Sequence changes in a minibinder against aminoglycoside phosphotransferase

The target, Streptomyces aminoglycoside phosphotransferase: MRTSPDLAPPAKYAVSGARTQRELLWSISDAQWNLLGYEHLEGRSADYTPHSPDLPLVTEALTTLSGVKAPAGIELKEIGQRLDTYLNTPEDAGLLHGDALLHTDWHPDNVLLGDRTARVVDWAWPTRGAAWIDTAYWVIWLVAAGHEPDDAELWAAKIPGWSTTTPRALEVFATAQARLWAEIADEAPDATWMRDLADAARRWSAHRQTE

The starting binder: MSKLEPTMTKLDEDTVKLTFPNGDELIVSIKPGKDPTVTLIPSKDNGGETVKAEIPRSINSPSWDGDLWVVLLVSLVNEDGDILERIIFEVEKL

The two are predicted to dock like this:
């Protein structure tokens, strides 16, 4: 997943204290190149399709993460900063505010299944915001995987913090994401999965507007 | 010590050669506005252990910023195809 350009990959190393992060084995660098070797974690990518037996395990991972506050002393972007050009007014950013640590990139390849557990990896865009936001990101991925928006939200409702959402906050987030993914998909017309995600975000945004 | 920790030789401003302990080489090119390229050059004398490298699909998505990094799944395999070591290998052009 791509977000604002000011969120370059080096920021993910500042949040490496999350216990699901890959272990750094070695590094080699000079003035022009940075080479990093990380431990490979065992596991297959999550299957987000309807009826997948992986879905309850992903809800467990989201539940665990939803209780994690953003670490003190680490500079993190706020979710409102990441989405600012996609919000109708700056005041809407307040609806997304919070102190939770957010992963923001719930692509199923970032969720590894092993031995009846799910691990969230590749913290490229760690963010501060409301605790329900990672679950809201997951809703978009569920819709892209074939869930109807209503069904995706039933899964979301199993995760603590979802009950604290308001219709307006969800509409603001869903609409900002639909705008963001539409832009990403337009810039990468050959990437089928980006188009599918853009369509899913649009469908979920439309769903929230009819609530 | 990891058998997948390479030594680096710069070939040009956009290209680095990575030589693994077994002698296998990986050529990585990262040019602004283009997809990274990765080429494996096996050593004739690698002792029956071979480096394999692949780009995981989800990590190297296109960027309007121009990607200056690539992430590789790198494995060392023996003659029987057993994986002896496997790492996630990030190459970033600063």
């Amino acid at each position: 997943m791509r977000t604002s350009p000011d969120l370059a990959p080096p920021a993910k190393y500042a949040v490496s204290g999350a216990r699901t992060q890959r272990e750094l084995l070695w590094s080699i660098s000079d003035a022009q190149w940075n080479l990093l070797g990380y431990e490979h974690l065992e596991g297959r990518s999550a299957d987000y399709t309807p009826h997948s037996p992986d879905l309850p395990l992903v809800t467990e991972a989201l539940t665990t993460l939803s209780g994690v506050k953003a670490p003190a002393g680490i500079e993190l972007k706020e979710i409102g900063q990441r989405l600012d050009t996609y919000l109708n007014t700056p005041e809407d950013a307040g609806l997304l505010h919070g102190d939770a640590l957010l992963h923001t990139d719930w692509h199923p390849d970032n969720v590894l299944l092993g031995d009846r557990t799910a691990r969230v990896v590749d913290w490229a865009w760690p963010t501060r915001g409301a605790a329900w936001i990672d679950t809201a990101y997951w809703v978009i991925w569920l819709v892209a995987a074939g869930h109807e928006p209503d069904d995706a939200e039933l899964w979301a409702a199993k995760i603590p913090g979802w009950s604290t959402t308001t219709p307006r906050a969800l509409e603001v987030f869903a609409t900002a994401q639909a705008r963001l993914w539409a832009e990403i998909a337009d810039e990468a017309p050959d990437a089928t999965w980006m188009r599918d995600l853009a369509d899913a975000a649009r469908r979920w945004s439309a769903h929230r507007q009819t609530e | 010590m990891s058998k997948l920790e390479p030594t680096m030789t710069k070939l040009d401003e956009d290209t680095v050669k990575l030589t693994f302990p077994n002698g296998d080489e990986l050529i990585v090119s990262i040019k602004p506005g283009k997809d990274p390229t990765v080429t494996l050059i096996p050593s004739k004398d690698n002792g029956g252990e071979t480096v394999k490298a692949e780009i995981p699909r989800s990590i190297n998505s296109p960027s309007w910023d121009g990607d200056l990094w690539v992430v590789l799944l790198v494995s060392l395999v023996n003659e029987d195809g057993d994986i002896l070591e496997r790492i996630i290998f990030e190459v970033e052009k600063l």

All structures and effects on binding described here were predicted by computation, not measured in a laboratory.

Design 1. The changes were I59V, D67S and E90T. Binder Ile59 grazed target Asp122, Asp67 had no steady partner, and Glu90 formed a salt bridge with target Lys12. Placed in the starting parent sequence, these changes left predicted binding about where it was and were not kept. In a shifted pose, Val59 reached target Asp105, Trp125 and Trp181, while Thr90 traded the salt bridge for packing against target Tyr38. Gains and losses may have balanced.

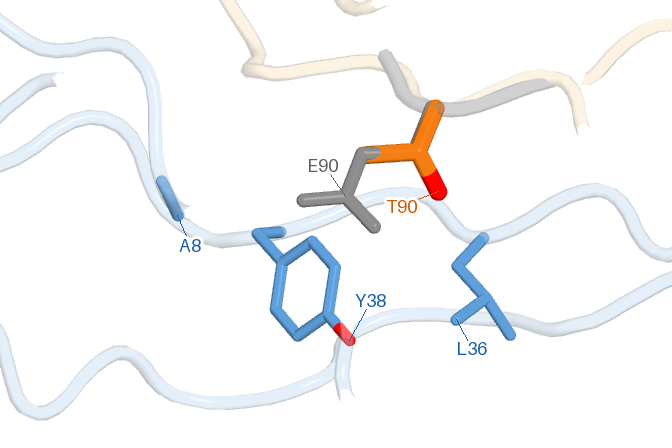
E90T near target Leu36 and Tyr38, with the old binder overlaid on the new pose, the old side chain gray, the new one orange and target residues blue. These views use one predicted model apiece and draw its polar contacts as dashes; some don't hold up in repeat predictions, and the text doesn't count them.

Design 2. E90K alone reversed the charge facing target Lys12. The variant behaved as an improved binder in the prediction and became the parent sequence. The pose shifted, and Lys90 lay against target Leu36 and hydrogen-bonded to the backbone of target Pro5, which binder Trp69 also touched. These contacts apparently outweighed the salt bridge.

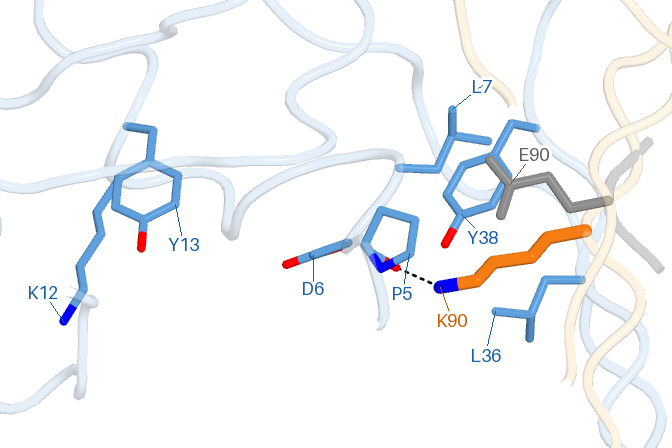
E90K with target Pro5, Lys12 and Leu36.

Design 3. I59M, W64E and L94F replaced residues touching, respectively, target Asp122, Arg2 and the stretch from Gln32 to Asn34. Relative to the parent sequence, they made the modelled interaction weaker. The binder moved, and Glu64 paired with target Arg82, but Met59 found no partner and Phe94 held only target Gln32. Lost packing may explain the decline.

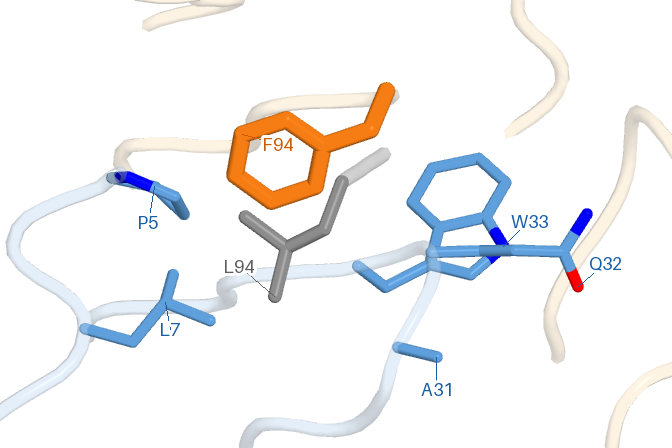
L94F near target Gln32 and Trp33, with the old binder overlaid on the new pose.

Design 4. S63T, F89I and K93V came next. Binder Ser63 had no stable contact, Phe89 rested on target Trp26 and Leu35, and Lys93 on target Trp33. In the parent sequence, the changes left computed binding essentially unchanged. Ile89 kept Trp26 and Val93 kept Trp33, suggesting that smaller nonpolar groups could cover these rings.

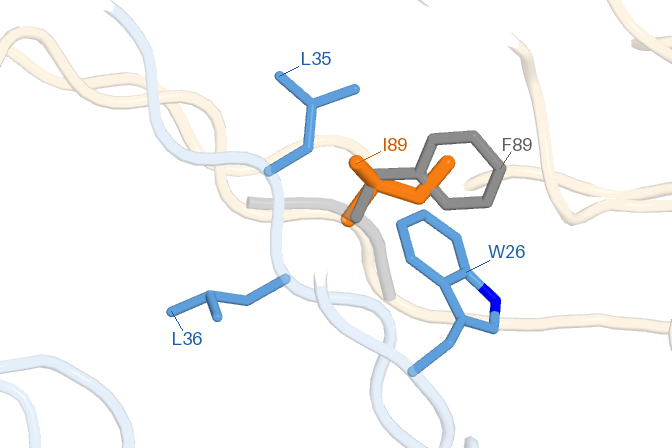
F89I with target Trp26, Leu35 and Leu36.

Design 5. I30V, S58T and K90L altered residues contacting, in turn, target Trp33, His107 with Asp109, and Pro5 with Leu36. The variant was predicted to bind much like the parent sequence. Val30 kept its contact, Thr58 lost both, and Leu90 nestled among target Pro9, Tyr13, Leu36 and Tyr38, perhaps compensating for the lost hydrogen bond to Pro5.

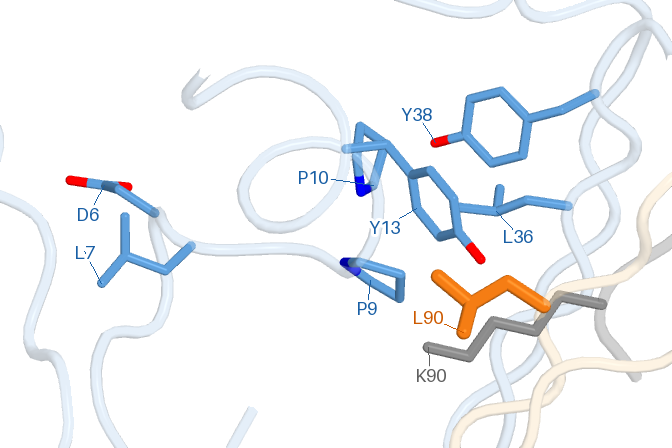
K90L with target Pro9, Tyr13, Leu36 and Tyr38.

Design 6. F89I alone removed the ring lying against target Trp26 and Leu35. Relative to the parent sequence, it made the predicted interaction neither stronger nor weaker. Ile89 retained Trp26 while binder Met8 picked up Leu35, so an aromatic group seemed unnecessary here.

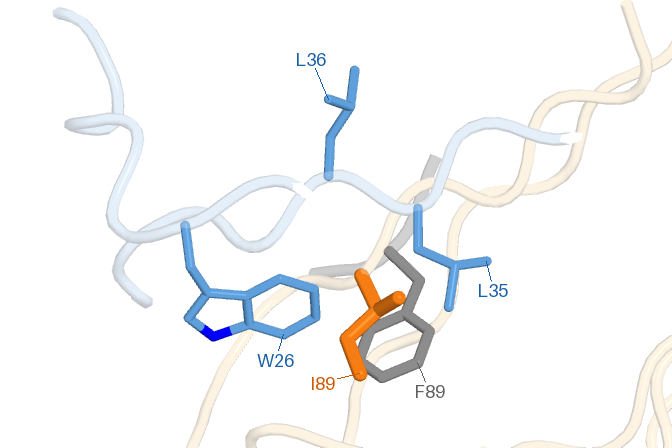
F89I beside target Trp26 and Leu35.

Design 7. The changes were M8Q, L18N and K90E. Binder Met8 touched target Ile28 and Trp33, Leu18 touched target Leu35, and Lys90 met target Pro5 and Leu36. Placed in the parent sequence, they shifted predicted binding very unfavorably. No reliable pose emerged, so new contacts could not be read. Glu90 had been tolerated at the start, which suggests that putting polar amides against a hydrophobic patch did much of the harm.

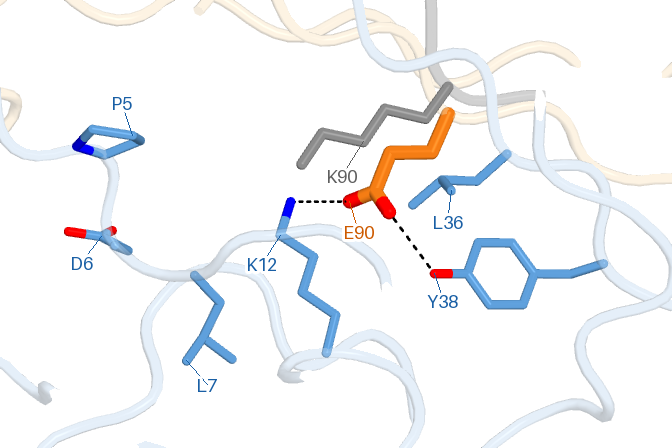
K90E with target Pro5, Lys12 and Leu36.

Design 8. P56L and V71K changed two binder residues without steady target contacts. The variant behaved as a greatly improved binder in the prediction and became the parent sequence. Leu56 only brushed target Asp109, whereas Lys71 formed a salt bridge with target Asp122 and a hydrogen bond with target Asn110. As the pose shifted, binder Arg57 paired with target Asp105. Matching these acidic residues with positive charges probably helped, although neither change was tested alone.

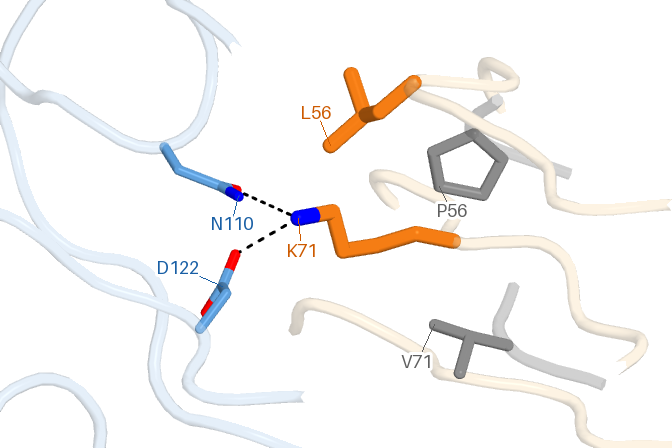
V71K and P56L with target Asn110 and Asp122.

Design 9. W64I and D67V were combined with F89I. Binder Trp64 now lay against target Trp125, Trp181 and Ile184, Asp67 bonded to target Lys12 and Trp125, and Phe89 still touched target Trp26 and Leu35. Relative to the parent sequence, the changes made the modelled interaction stronger, and all were carried forward. Ile64 kept the same three partners, Val67 had none, and Ile89 held Trp26. Added packing by binder Pro6 and Met8 may have contributed, but the contacts did not clearly explain the gain.

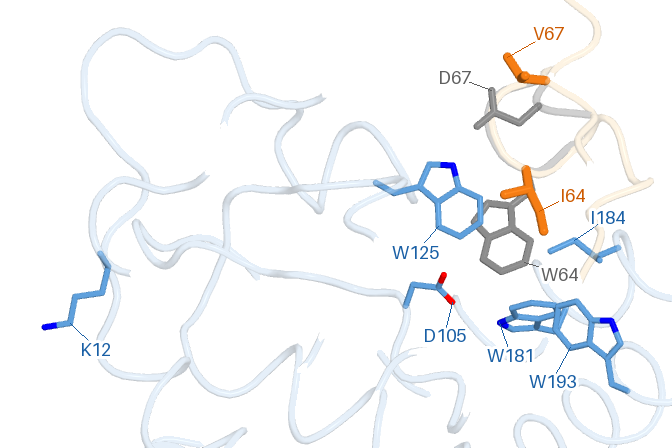
W64I and D67V with target Lys12, Trp125, Trp181 and Ile184.

Design 10. V16A shortened a side chain touching target Trp33. In the parent sequence, it left expected binding roughly where it was. Ala16 still reached the ring, which probably made the trimming tolerable.

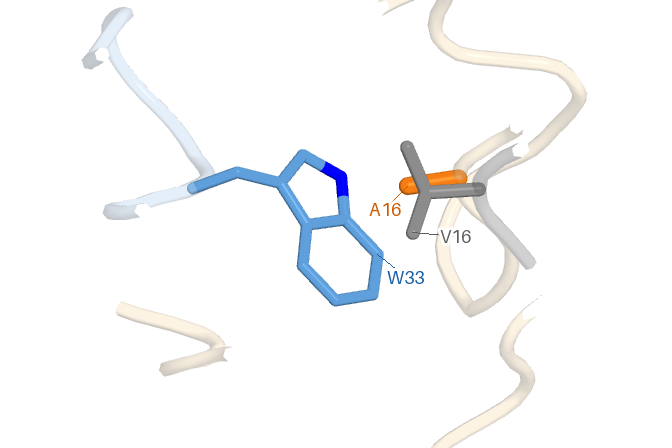
V16A beside target Trp33.

Design 11. The changes were R57S, S63Y and R86Q. Binder Arg57 paired with target Asp105 and leaned on His107 and Trp193, Ser63 hydrogen-bonded to target Glu183 and Glu187, and Arg86 touched target His40. The variant was predicted to be a severely compromised binder. Ser57 lost all three partners, and Tyr63 touched the glutamates without hydrogen bonds, while Gln86 retained His40. The missing polar bonds were the likely cause.

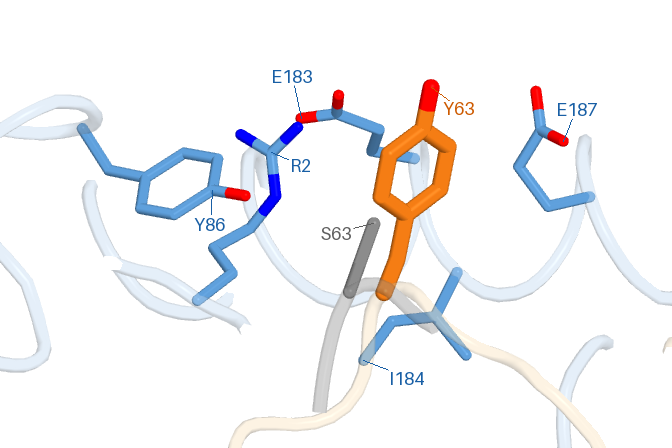
S63Y with target Glu183 and Glu187.

Design 12. P6V, K10L and E92L replaced a proline resting on target Trp26 and Ile28 and two side chains hydrogen-bonded to target Gln32 and Asn34, respectively. Relative to the parent sequence, the computed interaction was neither stronger nor weaker. Val6 kept Trp26, Leu10 met target Trp33, and Leu92 touched target Pro5, Asn34 and Leu36. Packing may have substituted for the side-chain hydrogen bonds.

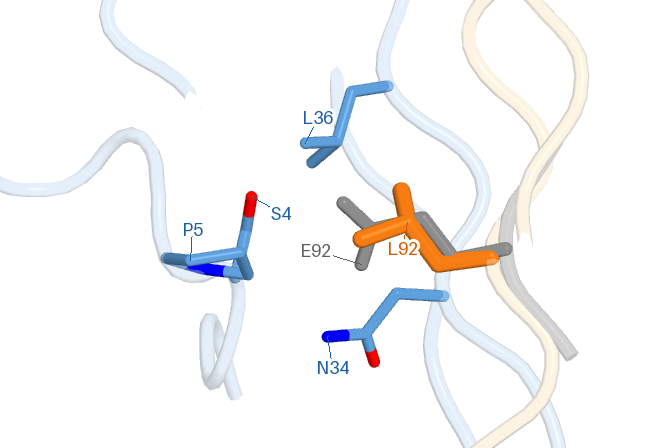
E92L with target Pro5, Asn34 and Leu36.

Design 13. I55R, L73R and E92Q followed. Binder Ile55 had no lasting contact, Leu73 touched target His40, and Glu92 bonded to target Asn34. Placed in the parent sequence, the changes shifted predicted binding unfavorably. Contacts at those positions stayed the same, but binder Arg57 lost its salt bridge to target Asp105, so the effect may have been indirect.

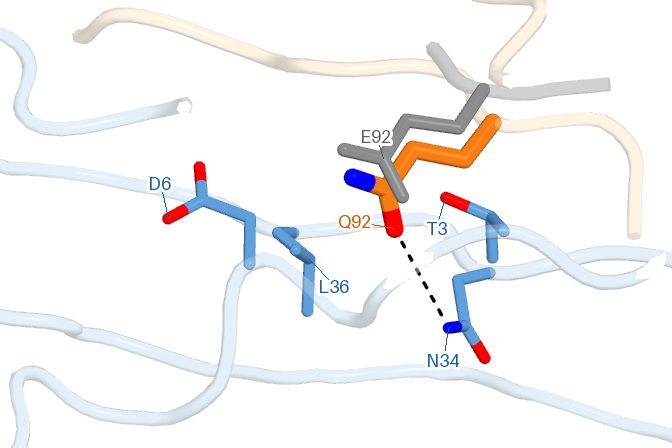
E92Q with target Asn34 and Leu36.

Design 14. The changes were R57S, I64V and L94E. Binder Arg57 engaged target Asp105, His107 and Trp193; Ile64 touched target Trp125, Trp181 and Ile184; and Leu94 covered target Gln32 to Asn34. The variant behaved as a much poorer binder in the prediction. Ser57 again lost its partners, Val64 fell short of Trp181, and Glu94 kept only a backbone hydrogen bond. R57S was common to two large declines, which implicated the arginine without isolating it.

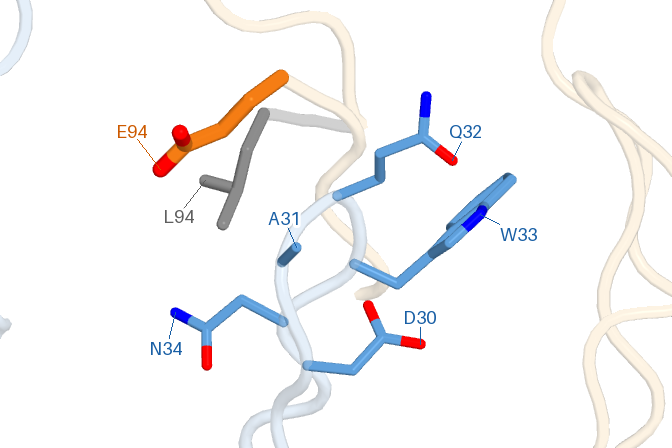
L94E with target Gln32, Trp33 and Asn34.

Design 15. L18V, I87V and L94Y altered residues touching, in turn, target Leu35, Leu25 with Trp26, and Gln32 to Asn34. Relative to the parent sequence, they made the predicted interaction stronger and were kept. Val18 retained Leu35, Val87 moved to target Gly37, and Tyr94 spanned target Pro5, Gln32 and Asn34. Binder Ile64 also gained target Leu180. Broader packing may have helped, though no single change could be credited.

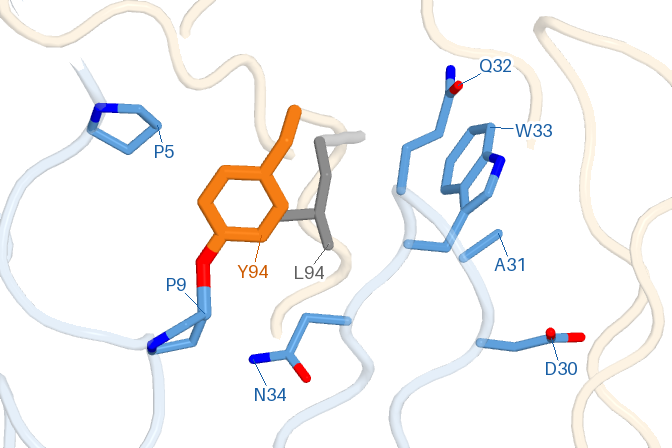
L94Y with target Pro5, Gln32 and Asn34.

Design 15 ranked best overall, with far better predicted binding than the start. It carried L18V, P56L, W64I, D67V, V71K, I87V, F89I, E90K and L94Y.

Its sequence: MSKLEPTMTKLDEDTVKVTFPNGDELIVSIKPGKDPTVTLIPSKDNGGETVKAEILRSINSPSIDGVLWVKLLVSLVNEDGDILERVIIKVEKY

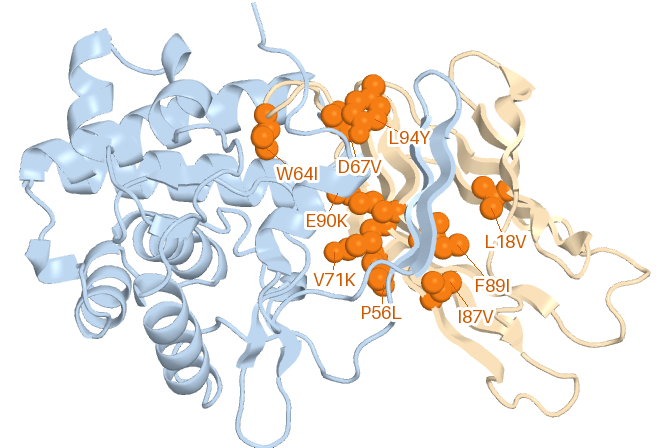
The final complex, with the target pale blue, the binder pale orange and side chains that differ from the start as orange spheres.

The predictions favored a binder that held two regions of this target. In the first, binder positions 88, 90, 92 and 94 made backbone hydrogen bonds to target Tyr38, Leu36, Asn34 and Gln32, while nonpolar side chains at 6, 8, 18, 89 and 91 covered target Trp26, Trp33 and Leu35. Smaller side chains were tolerated at binder positions 16 and 89, lysine was preferred to glutamate at 90, and leucine or tyrosine suited 94.

In the second region, the predictions favored positive charges at binder positions 57 and 71, facing target Asp105 and Asp122, a small hydroxyl at 63 for target Glu183 and Glu187, and isoleucine at 64 against target Trp125 and Trp181. They disfavored combinations that put polar residues at binder positions 8 and 18, removed Arg57, added arginines at 55 and 73, or placed glutamate at 64 or 94, although none of those changes was examined alone.